# Antibody mutations against an anti-anti-sigma factor

The target is an anti-anti-sigma factor from an Acidobacteriota bacterium.

Target sequence: MIEKQIADGVITLTVKQDVVATAGVQLKSELMAIIVDDYDQYILDFDQVNSIDSSGVGVLIAAQNDLGRRGNKLKVTNVSAPIHKMFRIMRLDKHFDIEPK

Starting antibody Fv, numbered sequentially along each chain: VH: QVQLVQSGAEVKKPGASVKVSCKASGYTSTFILVHWVRQAPGQGLEWMGETNIVIDEVTYNEKFKGKATMTRDTSTSTAYMELSSLRSEDTAVYYCTILEFFGLSLQYWGQGTLVTVSS VL: DIVMTQTPLSLSVTPGQPASISCRSSQSLDDDDDDHGLEWYLQKPGQSPKLLIYKVSTLQSGVPDRFSGSGSGTGFTLKISRVEAEDVGVYYCFQRDYLPLTFGGGTKLEIK

Here is the predicted structure of the unmutated complex.
């Protein structure tokens, strides 16, 4: 469910489907396996994500907590307007970088 | 059907503490924020703070920092608010209310818990 | 803190007549056209608050269409086209755009 691209110390992870139900479990498994490796920047591209549930948000927070222990920060890009609004209501912009579409 | 059930009314003396509970029943997998709202007798509504139940963080209204402590038990779907060093001015009805994921408004409210502080 | 000022503090209305309640914020609320966090609640005697209107003008499911909301910036209005006996209670405006979240002081509606 993730396409991985590495360039110049930046890893970009393109999420290929909505992050709901069992897709959240798959995302957690793939994302946590990737972020054990060291990169200069970690980008999670949400251009193809139209929906996310609370468990999916939990996955993003778990990834950020792990990255934060090493002084790194997750960046979530191309976030749709509805998802961006929800992230702001939940105060998630304090925890990771969020770029709207 | 979603319901928020709060703990029963309490009568306390000044200096005591009280812990109010708010238990969600029914379908709860989409809840993201638990808010606490105070209403003193004959007075308006006042927002006390919120617990983000997805990231397990609390944001307090500065007015109630040090007075209120908000916690939760994820295994029982129960939010708590503890009031410390009670004074007569803390006499009020305390409500919990919940925002759902993708919710645009606070549509679920507990029945309220009257806390009375008297000597 | 954003102060939400409601007027009038109370009103007494003959059944079938219109009512209007004003709410003014001390600063402009969020300008996102679809996501203004301005809400209206009714608290009937002895009950918990009940949501009537969210996003300034969107009626909550089950709320009669005699209720309407409008406004922008710092000024917001709740209107009841024809007041009924069941409308008795205290009306609150509420903003969720900025921390701390704040209610208006309330407007008591009574039947004449």
């Amino acid at each position: 469910m993730i396409e991985k691209q590495i360039a110049d110390g930046v890893i970009t992870l393109t999420v290929k489907q909505d992050v709901v139900a069992t897709a959240g479990v798959q995302l957690k498994s793939e994302l946590m396996a990737i972020i054990v490796d060291d990169y200069d920047q970690y980008i999670l591209d949400f251009d193809q994500v139209n929906s996310i549930d609370s468990s999916g948000v939990g996955v993003l927070i778990a990834a950020q907590n792990d990255l934060g222990r090493r002084g790194n920060k997750l960046k979530v890009t191309n976030v749709s307007a509805p998802i961006h609004k929800m992230f702001r209501i939940m105060r998630l912009d304090k925890h990771f970088d969020i770029e709207p579409k | 059907q979603v319901q928020l059930v709060q703990s029963g009314a309490e009568v306390k003396k000044p200096g005591a503490s009280v812990k109010v509970s708010c238990k969600a029943s029914g379908y709860t997998s989409t809840f993201i924020l638990v808010h606490w709202v105070r209403q003193a007798p004959g007075q308006g509504l006042e927002w006390m703070g919120e617990t983000n139940i997805v990231i397990d963080e609390v944001t307090y209204n500065e007015k109630f920092k040090g007075k209120a402590t908000m916690t939760r038990d994820t295994s029982t779907s129960t939010a708590y608010m503890e009031l410390s060093s009670l004074r007569s001015e803390d006499t009020a009805v305390y409500y919990c209310t919940i925002l759902e994921f993708f919710g645009l408004s606070l549509q679920y409210w507990g029945q309220g818990t009257l806390v009375t502080v008297s000597s | 803190d954003i102060v939400m000022t409601q007027t009038p503090l109370s009103l007494s209305v003959t059944p079938g007549q219109p009512a209007s309640i004003s709410c003014r914020s001390s600063q402009s609320l969020d300008d996102d056209d679809d996501d203004h966090g301005l809400e209206w609640y009714l608290q009937k005697p002895g009950q918990s608050p009940k949501l009537l209107i969210y996003k300034v003008s969107t009626l909550q499911s089950g709320v009669p269409d005699r209720f309407s909301g409008s406004g922008s910036g710092t000024g917001f209005t709740l209107k009841i086209s024809r007041v009924e006996a069941e409308d008795v209670g205290v009306y609150y405006c509420f903003q969720r755009d900025y921390l701390p979240l704040t209610f208006g002081g309330g407007t008591k509606l009574e039947i004449k």

All structures and binding outcomes here are predicted by computation, not measured.

## The heavy-chain loops and their neighbors

What happens with heavy-chain N52D+E57D plus light-chain L99Y? In the starting design, our first reference, N52 in CDR-H2 hydrogen-bonds to the backbone of target M90, E57 bonds to target H95, and L99 in CDR-L3 rests against target R91. The mutant ranks worse. D52 now bonds to H95, D57 pairs with target K94, and Y99 bonds to R91. But the pose shifts and heavy-chain I32 leaves target M86 and M90, so the new polar contacts may come at the cost of hydrophobic burial.

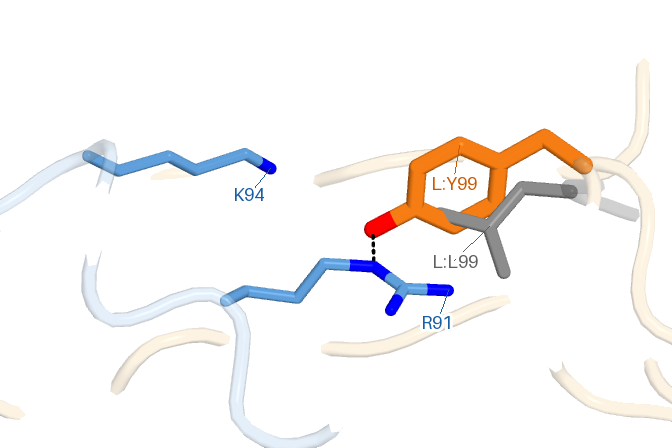
Light-chain L99Y beside target R91 and K94, with the old side chain gray, the new one orange and target residues blue. The close-ups each come from a single predicted structure, whose polar contacts are dashed; the description keeps to bonds found in a majority of the models.

How about heavy-chain I32K+I55F+E100I plus light-chain D35S? I32 covers target M86 and M90, I55 meets target I61 and L92, E100 grazes M86, and D35 makes a backbone hydrogen bond with target K85. The calculation strongly disfavors this combination and finds no reliable pose. Burying a lysine against methionines is a plausible cause, though no mutation is tested alone.

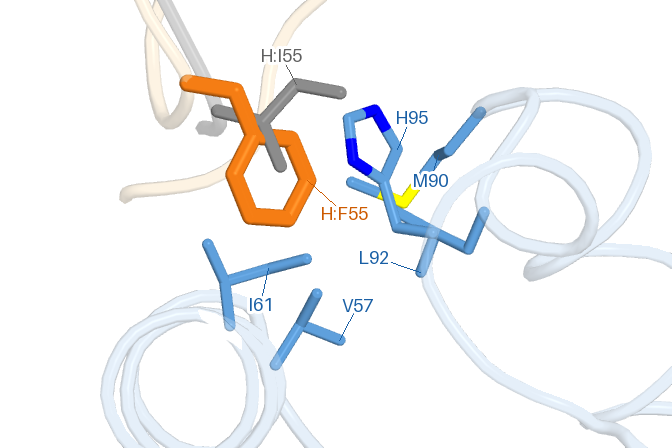
Heavy-chain I55F, laid onto the reference pose, with target V57, I61, M90, L92 and H95.

What does heavy-chain F101Y plus light-chain L101S do? F101 in CDR-H3 nestles among target I52, D53, S54, V57, M86 and M90, while L101 only brushes target R91. The pair is predicted to be harmful. Y101 bonds to the I52 backbone but loses S54, V57 and M90, and S101 makes no lasting contact. Satisfying the hydroxyl may pull the ring from its largely nonpolar seat.

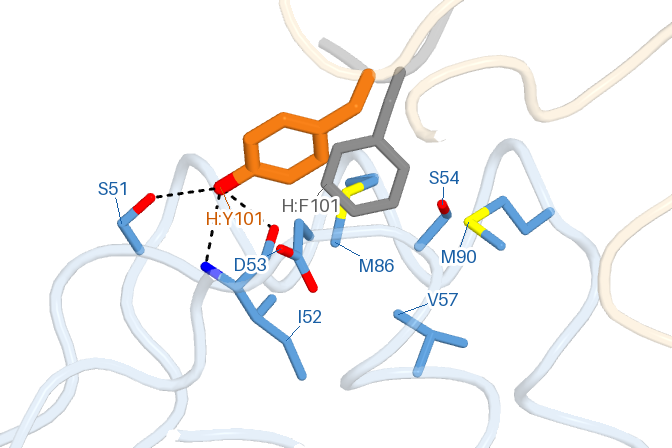
Heavy-chain F101Y among target I52, D53, S54, V57, M86 and M90.

And heavy-chain E57G+F102S? These replace the hydrogen-bond partner of target H95 and a ring lying on target I52 and M86. The mutant ranks better and becomes the reference. Neither new residue holds the target, but the pose shifts: heavy-chain F31 settles on I61 and M90 as I32 leaves M86 and M90, and heavy-chain E50 presses against target R91. Smaller side chains may permit a better overall fit.

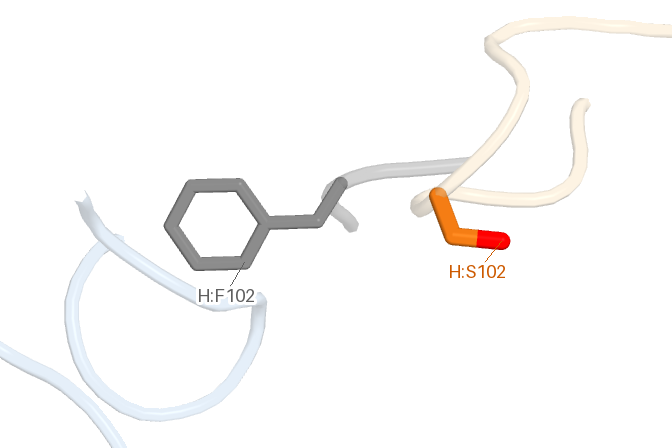
Heavy-chain F102S, with the old binder laid onto the new pose and no target residue near enough to draw.

## CDR-H1 and the target's helices

What follows from heavy-chain F31L plus light-chain H36D? F31 now lies across target V57, I61 and M90, and H36 skims target K85. The change is predicted to be harmless, ranking about the same, and the reference stays. L31 keeps V57 and M90, D36 still only skims K85, and light-chain D33 loses its salt bridge to that lysine. A smaller hydrophobic residue seems adequate at heavy-chain 31.

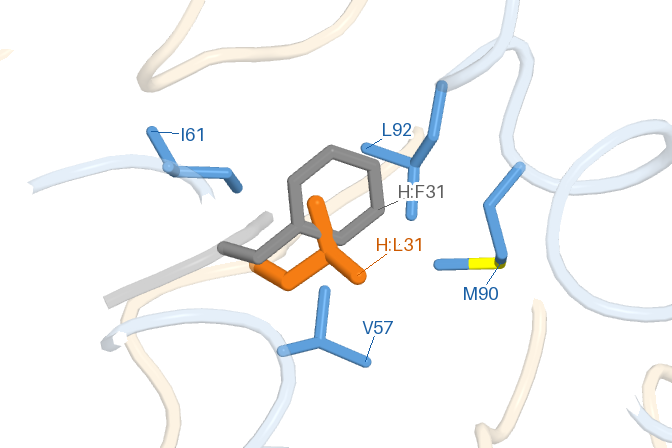
Heavy-chain F31L with target V57, I61, M90 and L92.

How does heavy-chain F31H+I55H+L104R plus light-chain D35E fare? Besides F31, this alters I55, now on target I61 and H95; L104, on target M86, I89 and M90; and D35, with its backbone bond to target K85. By the model, this mutant is far less likely to bind, and no dependable pose emerges. Several greasy side chains turn polar or charged at once, which probably suits this hydrophobic surface poorly.

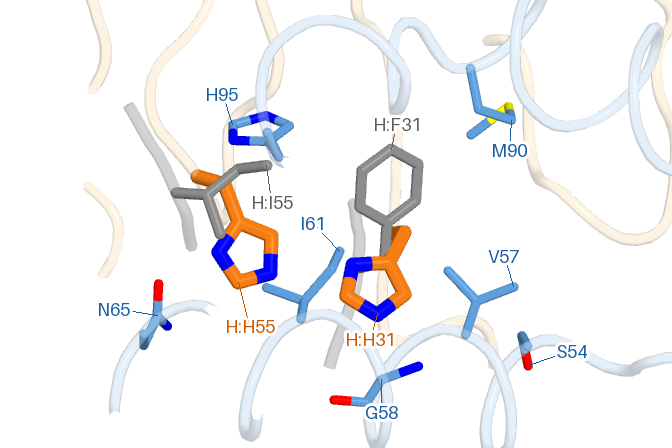
Heavy-chain F31H+I55H with target V57, G58, I61, M90 and H95.

What about heavy-chain S29K+F31H+L99Y plus light-chain L99E? S29 grazes target S54, F31 covers the V57 patch, heavy-chain L99 brushes target I89 and M90, and light-chain L99 leans on target R91. This ranks far worse, without a trustworthy pose. F31H is shared with the previous mutant, suggesting that histidine substitutes less well than leucine, but its effect is never isolated.

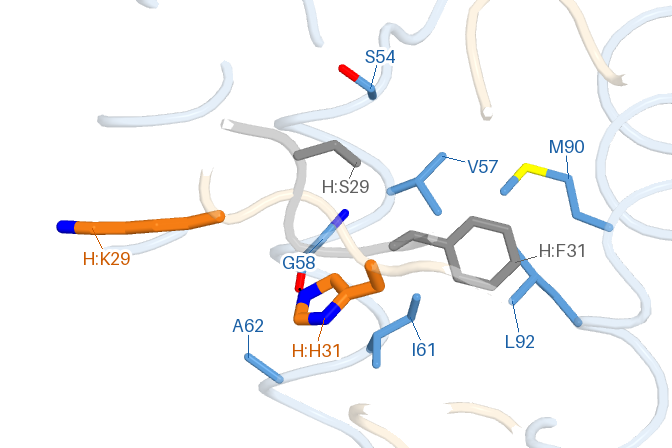
Heavy-chain S29K+F31H with target S54, V57, I61 and M90.

## CDR-L1 and the edges of the site

What comes of heavy-chain S29Y+V54Y plus light-chain D33Y? S29 hardly reaches target S54, V54 has no steady partner in this pose, and D33 forms a salt bridge with target K85. The calculation favors the mutant, and it becomes the reference. Y29 rests on S54, while Y33 spreads over target A81, H84 and K85 and hydrogen-bonds to H84. Y54 has no stable contact here, and heavy-chain F101 picks up target I52. Broad rings at the edges may be worth more than an exposed salt bridge.

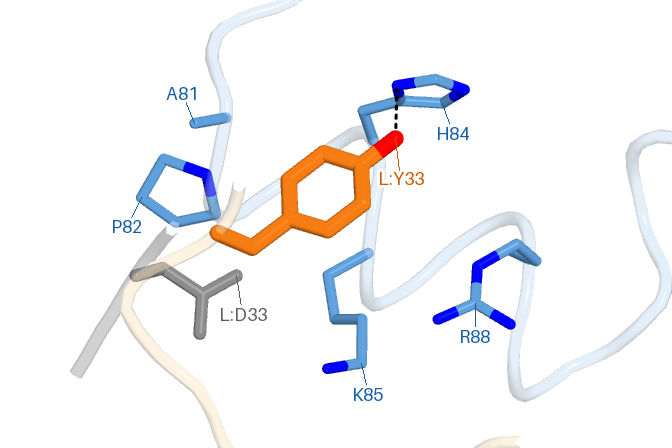
Light-chain D33Y with target A81, H84, K85 and R88.

Where does heavy-chain Y29K+T59F plus light-chain Y33H lead? It replaces the tyrosines on target S54 and H84, along with T59, which hydrogen-bonds to target K94. The mutant ranks worse. K29 barely reaches the target, and F59 and H33 make no steady contact. Phenylalanine cannot supply threonine's hydrogen bond, and histidine may be too short to stand in for tyrosine.

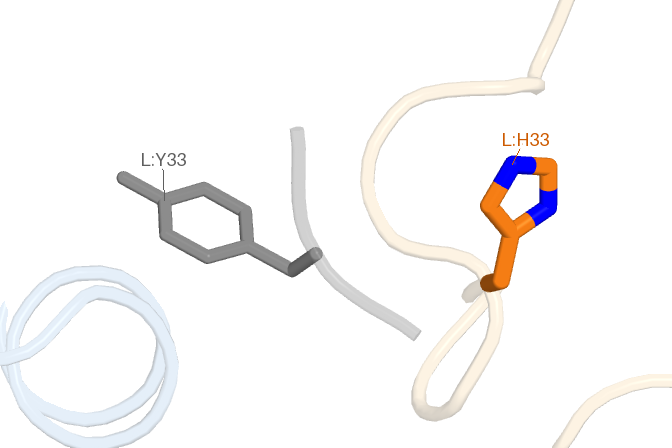
Light-chain Y33H, with the old binder laid onto the new pose and no target residue within drawing range.

And heavy-chain Y29R plus light-chain Y33H+L99F? The same tyrosines change, together with the leucine on target R91. This is predicted to be very harmful. F99 keeps R91, but R29 and H33 both lose hold of the target. The tyrosine contacts again look valuable, although these mutants cannot tell us which matters more.

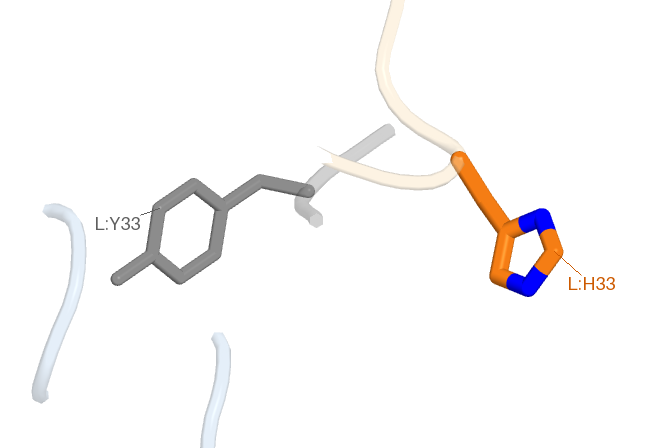
Light-chain Y33H in this mutant, with the old binder overlaid on the new pose and no target residue close enough to show.

## The CDR3 loops and the surrounding contacts

What is the effect of heavy-chain F101P plus light-chain R96F? F101 fills its seat between target I52 and M90, while R96 touches target I89 but sits near the like-charged K85. The mutant is strongly disfavored. F96 keeps I89 without the repulsion, yet P101 loses target I52, D53 and V57, and other heavy-chain contacts with M90, R91 and K94 lapse. Proline probably cannot fill the ring's space, and may distort the loop.

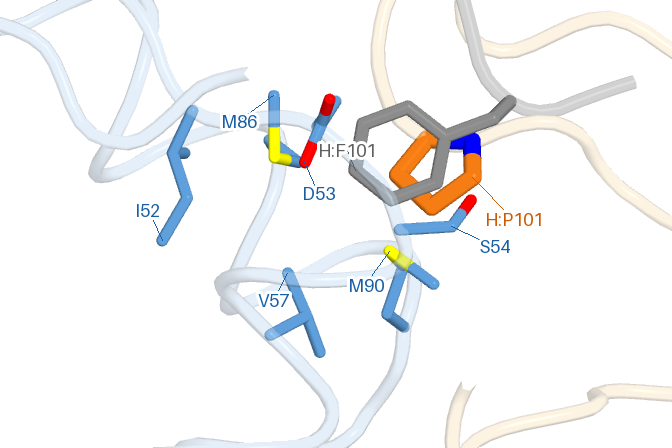
Heavy-chain F101P with target I52, D53, S54, V57, M86 and M90.

How does the model judge heavy-chain Y29L+F31L+L104Q? Y29 lies on target S54, F31 on target I61, M90 and L92, and L104 on target M86, I89 and M90. It finds binding much less likely. L31 keeps those partners and adds V57, whereas L29 and Q104 lose theirs. Since F31L was tolerated earlier, the lost tyrosine and the polar residue facing a greasy surface are the likelier causes.

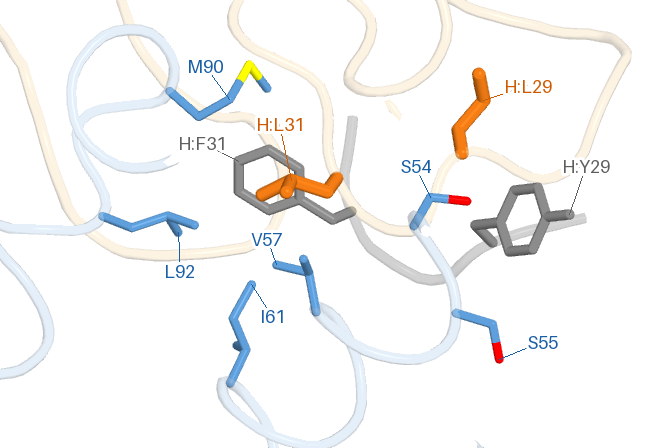
Heavy-chain Y29L+F31L with target S54, V57, I61, M90 and L92.

What happens with heavy-chain L99I plus light-chain D31E+D97E? L99 brushes target I89 and M90, both aspartates form salt bridges with target K85, and D97 also makes a backbone hydrogen bond with target R88. The result ranks far worse. I99 gains a firmer contact with M90 and E97 keeps K85, but E31 disengages, the R88 bond disappears, and light-chain R96 leaves I89. The charges are unchanged, so side-chain length may matter here.

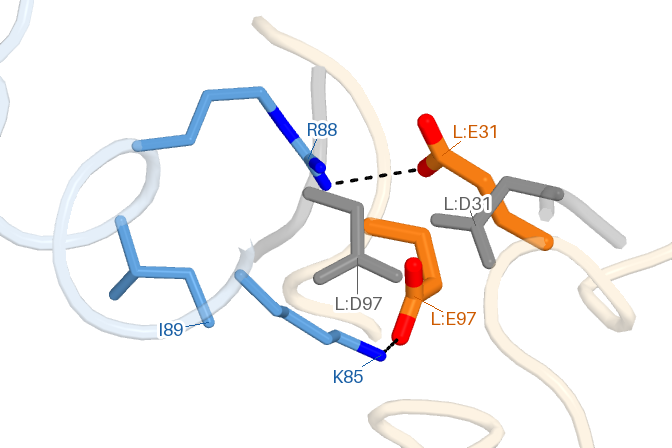
Light-chain D31E+D97E with target K85, R88 and I89.

What about heavy-chain F31L+L33S plus light-chain D97E? F31 and L33 both touch target M90, and D97 engages target K85 and R88. The calculation disfavors this mutant. E97 forms salt bridges with both basic residues, but the pose shifts, L31 and S33 lose contact, and heavy-chain L104 leaves M90. Other CDR-H1 and CDR-H2 contacts appear, apparently without making up for the lost hydrophobic packing.

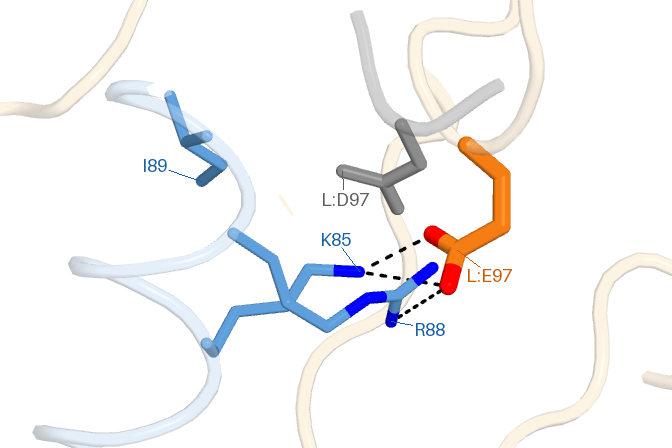
Light-chain D97E with target K85, R88 and I89.

How does heavy-chain L33I plus light-chain D32G+D34G+G37M fare? L33 sits on target M90, neither aspartate has a steady partner, and G37 just reaches target K85. The set is predicted to be helpful and becomes the reference. I33 keeps M90, M37 lies against K85 and target I89, and light-chain Y33 gains target R88, although heavy-chain F101 loses I52 and L104 loses M90. The glycines make little or no contact. Methionine probably fills unused space, and the glycines may let CDR-L1 adjust, but their contributions cannot be separated.

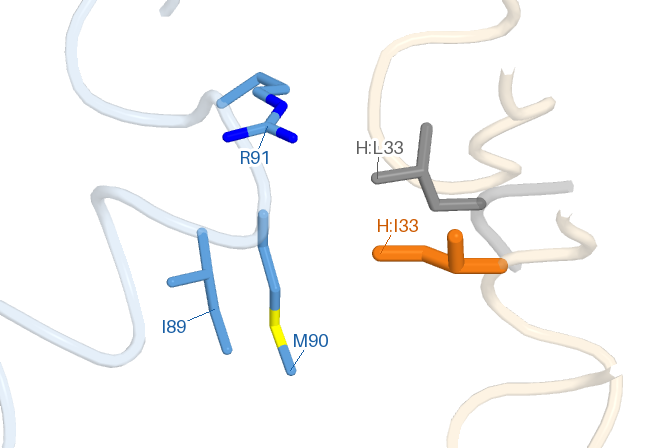
Heavy-chain L33I with target I89, M90 and R91.

## What this target wants

That mutant is the best overall, ranking far better than the start, with a confidently predicted interface. It carries heavy-chain S29Y+L33I+V54Y+E57G+F102S and light-chain D32G+D33Y+D34G+G37M.

Final sequence: VH: QVQLVQSGAEVKKPGASVKVSCKASGYTYTFIIVHWVRQAPGQGLEWMGETNIYIDGVTYNEKFKGKATMTRDTSTSTAYMELSSLRSEDTAVYYCTILEFSGLSLQYWGQGTLVTVSS VL: DIVMTQTPLSLSVTPGQPASISCRSSQSLDDGYGDHMLEWYLQKPGQSPKLLIYKVSTLQSGVPDRFSGSGSGTGFTLKISRVEAEDVGVYYCFQRDYLPLTFGGGTKLEIK

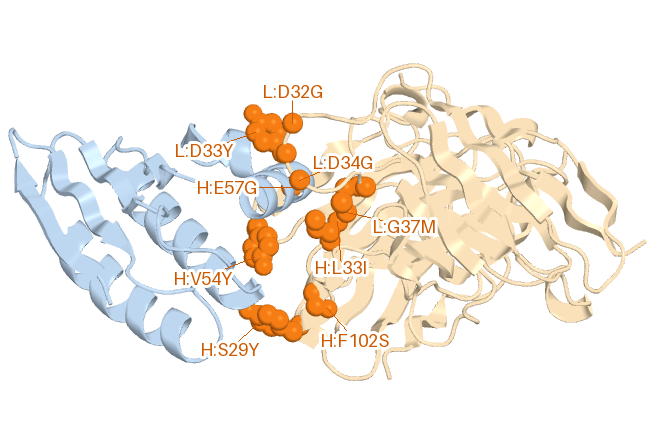
The whole final complex, with the target pale blue, the binder pale orange and side chains that differ from the start as orange spheres.

The predictions favor hydrophobic cover for target V57, I61, M86, I89 and M90. The heavy chain supplies it through phenylalanine at 101, aliphatic residues at 33 and 104, and Y54, which in the final model lies on V57, I61 and M90 and bonds to the backbone of target S54. Tyrosines at heavy-chain 29 and light-chain 33 cover the edges, and light-chain M37 reaches I89.

Around that core, the favored design meets the target's basic residues with acids: light-chain D31 and D97 for K85, D31 also for R88, and heavy-chain E50 for R91, which heavy-chain I55 and light-chain L99 flank. Heavy-chain N52 bonds to the M90 backbone, and small residues suffice at heavy-chain 57 and 102.

The calculation disfavors mutants that put polar or charged groups on the hydrophobic patch, replace heavy-chain F101 or the edge tyrosines, or lengthen light-chain D31 or D97. Each of those mutations came with others, so these are tendencies to test.